# Tuning an antibody against a Mor transcription activator domain

The target was a Mor transcription activator domain-containing protein from Clostridiaceae, possibly just one domain of it.

Target sequence: MASIPFYEVKEVIGEEAAQKMMEAFPCTNIYIPNRMPEFPDNETRNQYIKNLFFNSAKSVNEIADRFGLSIDRVRKIINE

Starting antibody Fv: VH: EVQLLESGGGLVQPGGSLRLSCAVSGITLGDYFDNWVRQAPGKGLEWIGIISREGFAAYATWAKGRFTISRDNSKNTVYLQMNSLRAEDTAVYYCARSSVRGGRVSEFDLWGQGTLVTVSS VL: DIQMTQSPSSVSASVGDRVTITCQSSPSSSITEVSWYQQKPGKAPKLLIYETSSLESGVPSRFSGSGSGTDFTLTISSLQPEDFATYYCGGFDWNQVTYTFGGGTKVEIK

The site was mostly helical, spanning target residues Q47 to V60 and R75 to E80. HC and LC mark the antibody's heavy and light chains, each numbered sequentially; residues without these labels belong to the target. All structures and binding changes were computed, and none was checked by experiment. Each design was built on the reference, the best sequence up to that point.

## 1. HC F33Y and HC F56L

These swaps lay in CDR-H1 and CDR-H2. The starting antibody had no reliable pose, so the old contacts were unknown. Predicted affinity stood above the start's, and this design became the reference.

HC Y33 lay against F53, F54 and A57 and hydrogen-bonded to the F53 backbone, while HC L56 met F53, I78 and N79. An added hydroxyl and a smaller hydrophobe plausibly suited this greasy patch, though their contributions were inseparable.

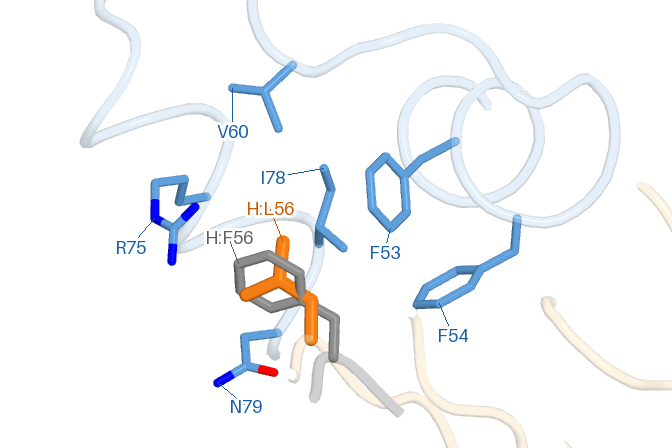
HC F56L near target F53, I78 and N79, with the old side chain gray, the new one orange and target residues blue. Each close-up shows one of several predicted models, with close polar atoms joined by dashes; some don't hold up in repeat predictions, and the text doesn't count them.

## 2. HC E54D and LC W94N

HC E54 touched F53 and formed a salt bridge with R75. In CDR-L3, LC W94 covered Y48, N51, L52 and N55. The variant was predicted to keep roughly the same affinity, and the reference stayed.

HC D54 retained only the salt bridge. LC N94 preserved a backbone hydrogen bond to N51 and added a bond to N55, perhaps offsetting the lost packing.

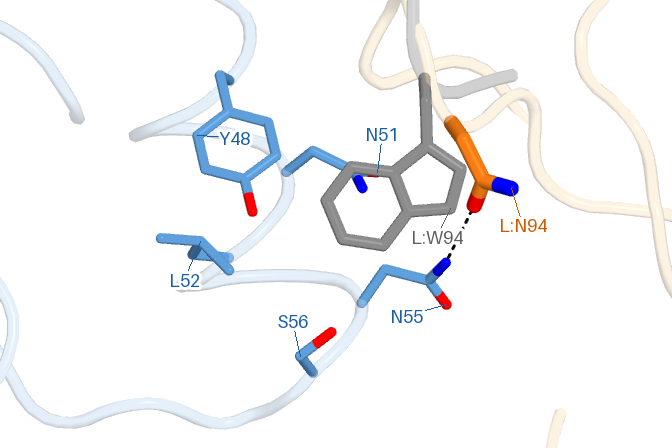
LC W94N beside target Y48, N51, L52 and N55.

## 3. HC S52R and LC V97P

HC S52 rested on F53, and LC V97 on K50 and F54. One would have expected this variant to bind far more weakly, and it was dropped.

No dependable pose emerged. Arginine may have crowded F53, or proline may have distorted CDR-L3.

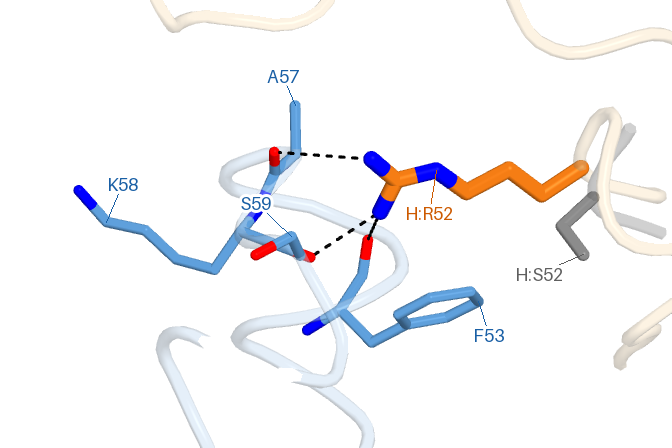
HC S52R near target F53 and A57.

## 4. HC L56R and HC V100I

HC L56 contacted F53, I78 and N79, while HC V100 in CDR-H3 met A57. Computed affinity fell far below that of the reference, which was retained.

The pose was uncertain. Arginine may have brought an unwelcome charge to a hydrophobic patch near R75, though the larger isoleucine could also have mattered.

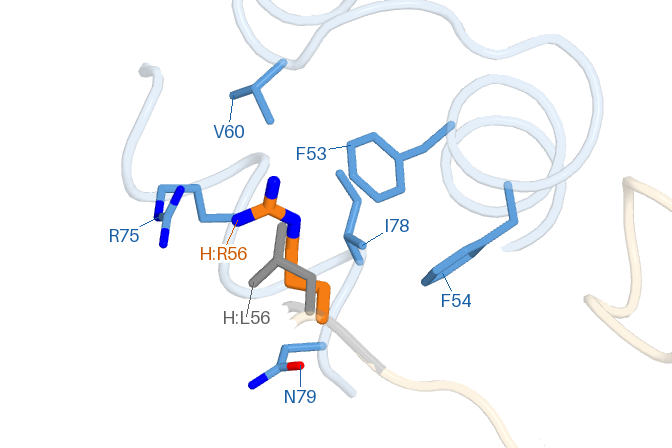
HC L56R, overlaid on the reference pose, near target F53, R75 and I78.

## 5. HC V100S and LC F92H

HC V100 leaned on A57, and LC F92 on F54 and N55. The variant was predicted to lose affinity and was set aside.

HC S100 only grazed A57, while LC H92 gave up F54 but hydrogen-bonded to N55. That bond apparently did not repay the reduced nonpolar contact.

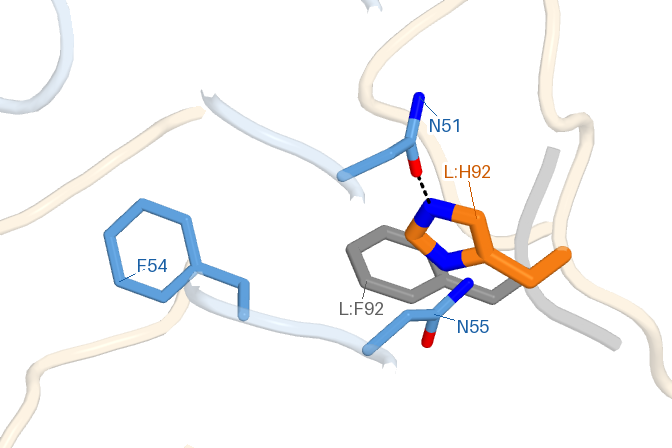
LC F92H beside target F54 and N55.

## 6. HC S52A and HC V105I

HC S52 touched F53, and HC V105 in CDR-H3 touched N55. One would have expected weaker binding from this pair, so neither swap was kept.

HC A52 still met F53, and HC I105 reached A57 as well as N55. These contacts did not explain the decline.

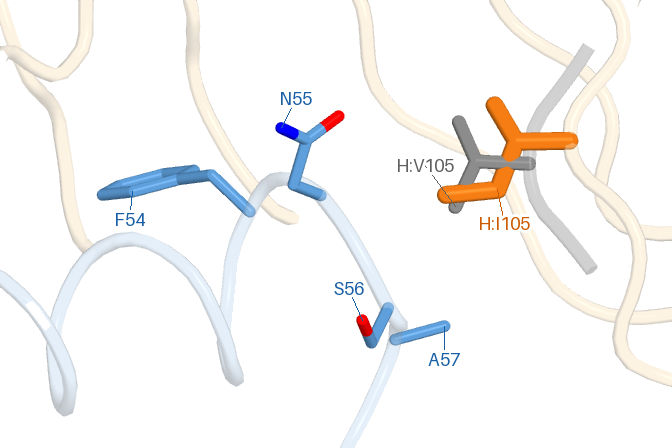
HC V105I beside target N55 and A57.

## 7. HC S52H and HC L56F

Both original residues bordered F53, with HC L56 also reaching I78 and N79. Predicted affinity stood far below that of the unchanged reference.

The antibody could not be placed reliably. Two new rings may have overfilled the space around F53.

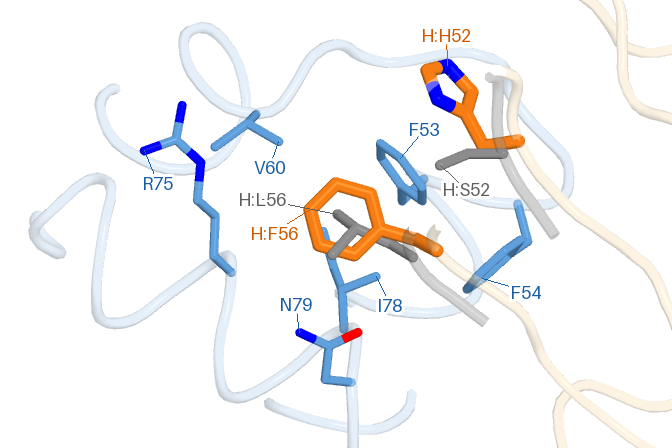
HC S52H and HC L56F near target F53, I78 and N79.

## 8. HC A57D and LC Q96Y

The backbone of HC A57 hydrogen-bonded to N79, while LC Q96 only brushed Q47 and N51. The variant was predicted to lose much of its affinity and was discarded.

Without a trustworthy pose, the cause remained open. Aspartate might have disturbed the approach to N79, or tyrosine might have lacked room.

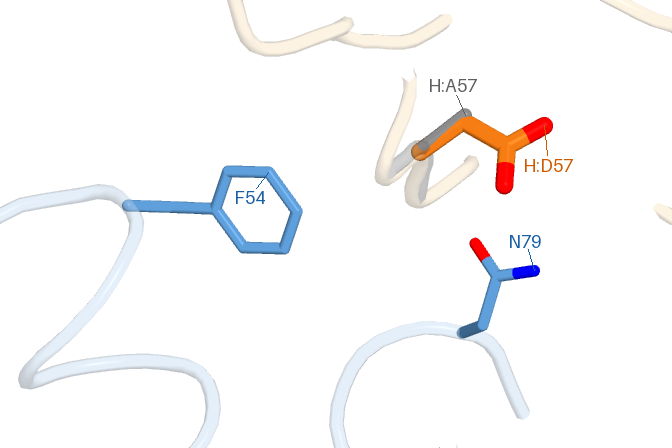
HC A57D near target F54 and N79.

## 9. HC Y33W and LC Q96H

HC Y33 bonded to the F53 backbone amid F53, F54 and A57; LC Q96 skimmed Q47 and N51. One would have expected much weaker binding, and the reference stayed.

No convincing pose was found. Tryptophan is bulkier than tyrosine and lacks its hydroxyl, a plausible cost, although histidine could have contributed.

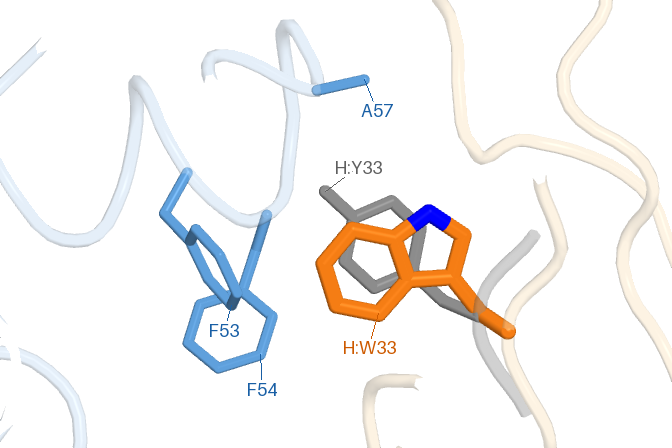
HC Y33W near target F53, F54 and A57.

## 10. LC F92L and LC W94N

LC F92 lay against F54 and N55, and LC W94 against Y48, N51, L52 and N55. Modelled affinity rose above that of the reference, and both swaps were carried forward.

LC L92 touched only N55, and LC N94 kept the backbone bond to N51. Elsewhere, HC V105 gained a backbone-to-backbone hydrogen bond with N55. Removing two large rings may have let the loops settle closer.

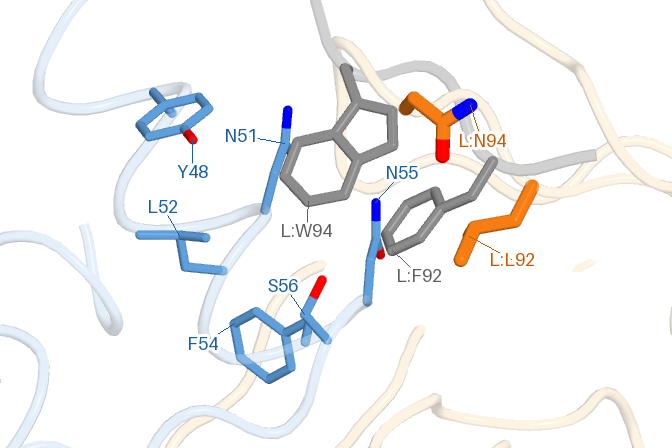
LC F92L and LC W94N beside target N51, F54 and N55.

## 11. HC Y33W and HC G103M

HC Y33 engaged F53, F54 and A57, while HC G103 in CDR-H3 just reached S56. The variant was predicted to suffer a large affinity loss and was not kept.

The pose was unresolved. A second such result with tryptophan suggested that tyrosine fitted better, although replacing glycine could also have strained CDR-H3.

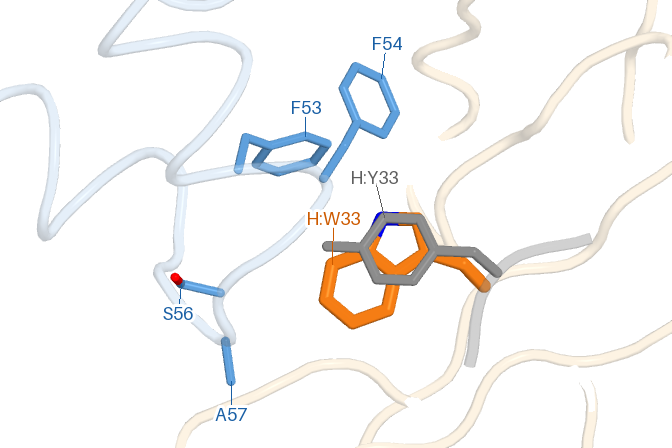
HC Y33W near target F53, F54, S56 and A57.

## 12. HC S52D and LC N95F

HC S52 sat against F53, and the LC N95 backbone bonded to N51. One would have expected far weaker binding, leaving the reference in place.

No credible pose resulted. A carboxylate pressed against F53 could be costly to desolvate, and phenylalanine added bulk near polar N51.

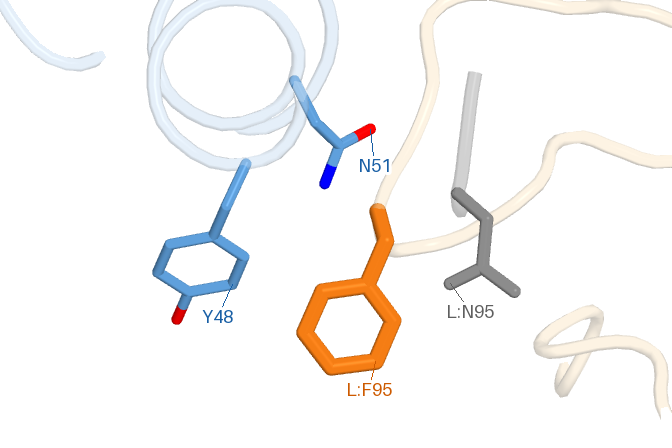
LC N95F near target Y48 and N51.

## 13. HC L56I and LC D93N

In this reference, HC L56 touched F53, R75, I78 and N79, and the LC D93 backbone bonded to N55. Predicted affinity stood far lower, and both swaps were dropped.

HC I56 lost R75, LC N93 scarcely met N55, and the bond from HC A57 to N79 vanished. Even these conservative swaps seemed to shift the backbones out of hydrogen-bonding position.

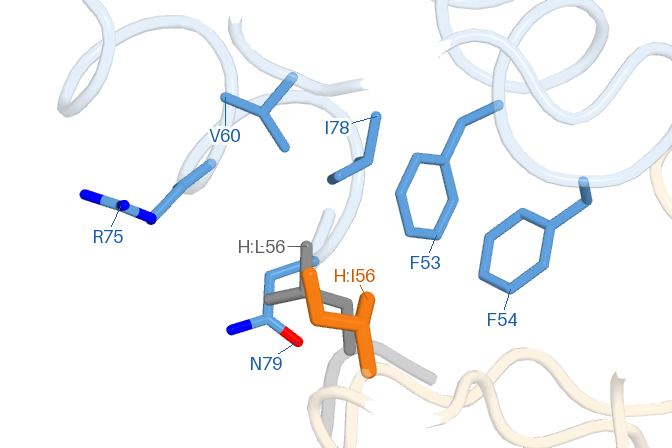
HC L56I among target F53, R75, I78 and N79.

## 14. LC L92R and LC N95S

LC L92 rested on N55, and LC N95 bonded to N51 through its backbone. The variant was predicted to gain affinity and became the reference.

LC R92 and LC S95 made the same contacts, leaving the gain unexplained. Polar side chains may simply have suited this asparagine-rich surface.

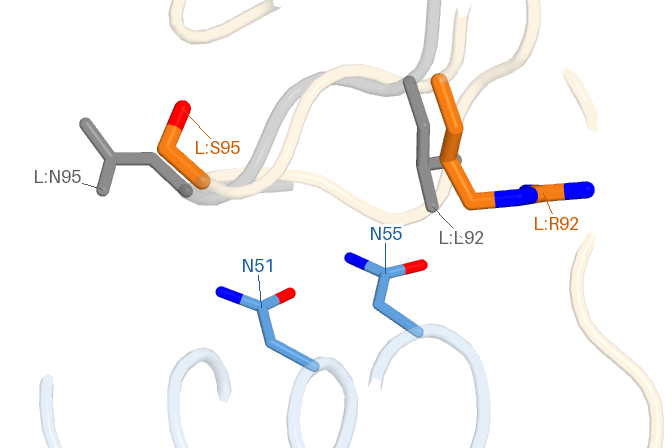
LC L92R and LC N95S beside target N51 and N55.

## 15. HC L56G and HC F108L

HC L56 contacted F53, R75, I78 and N79, whereas HC F108 had no persistent target contact. One would have expected much weaker binding, and the reference stayed.

HC G56 only skimmed F54 and N79, and HC L108 remained uninvolved. Although HC V105 reached F54, HC A57 lost its bond to N79. Removing leucine probably emptied the hydrophobic patch, though an indirect effect of HC F108L was possible.

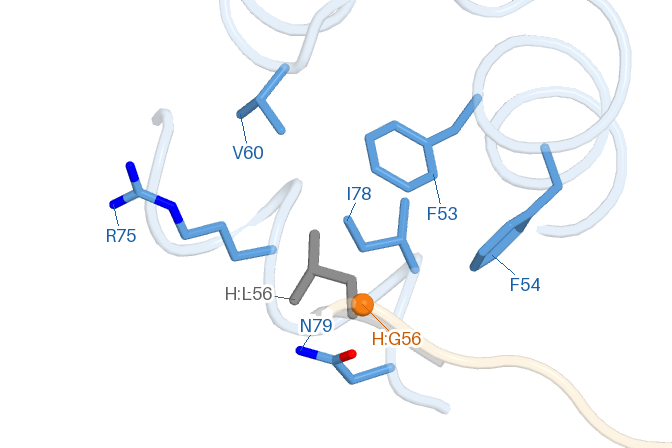
HC L56G near target F53, F54, I78 and N79.

## What the target wanted

Design 14 was best overall, carrying HC F33Y, HC F56L, LC F92R, LC W94N and LC N95S. Its predicted binding far exceeded the start's, with moderate confidence in the interface.

Final sequence: VH: EVQLLESGGGLVQPGGSLRLSCAVSGITLGDYYDNWVRQAPGKGLEWIGIISREGLAAYATWAKGRFTISRDNSKNTVYLQMNSLRAEDTAVYYCARSSVRGGRVSEFDLWGQGTLVTVSS VL: DIQMTQSPSSVSASVGDRVTITCQSSPSSSITEVSWYQQKPGKAPKLLIYETSSLESGVPSRFSGSGSGTDFTLTISSLQPEDFATYYCGGRDNSQVTYTFGGGTKVEIK

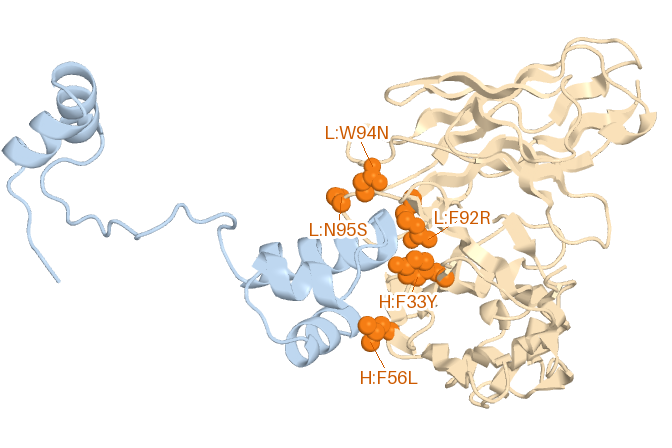
The final complex, with the target pale blue, the antibody pale orange and side chains changed from the start as orange spheres.

The predictions favored snug packing around F53 and F54: tyrosine at HC 33 to bond with the target backbone, a small serine at HC 52, and leucine at HC 56. HC I50, HC A58 and LC V97 also covered F54, while HC V100 and HC V105 met A57. Nearby, acidic HC E54 paired with R75, and the HC A57 backbone bonded to N79.

At N51 and N55, the predictions favored a polar CDR-L3, with arginine at LC 92 and backbone hydrogen bonds from LC 93 to 96. They argued against tryptophan at HC 33, bulk or charge at HC 52, and every tested replacement of HC L56. Because swaps always came in pairs, these single-position preferences remained inferences.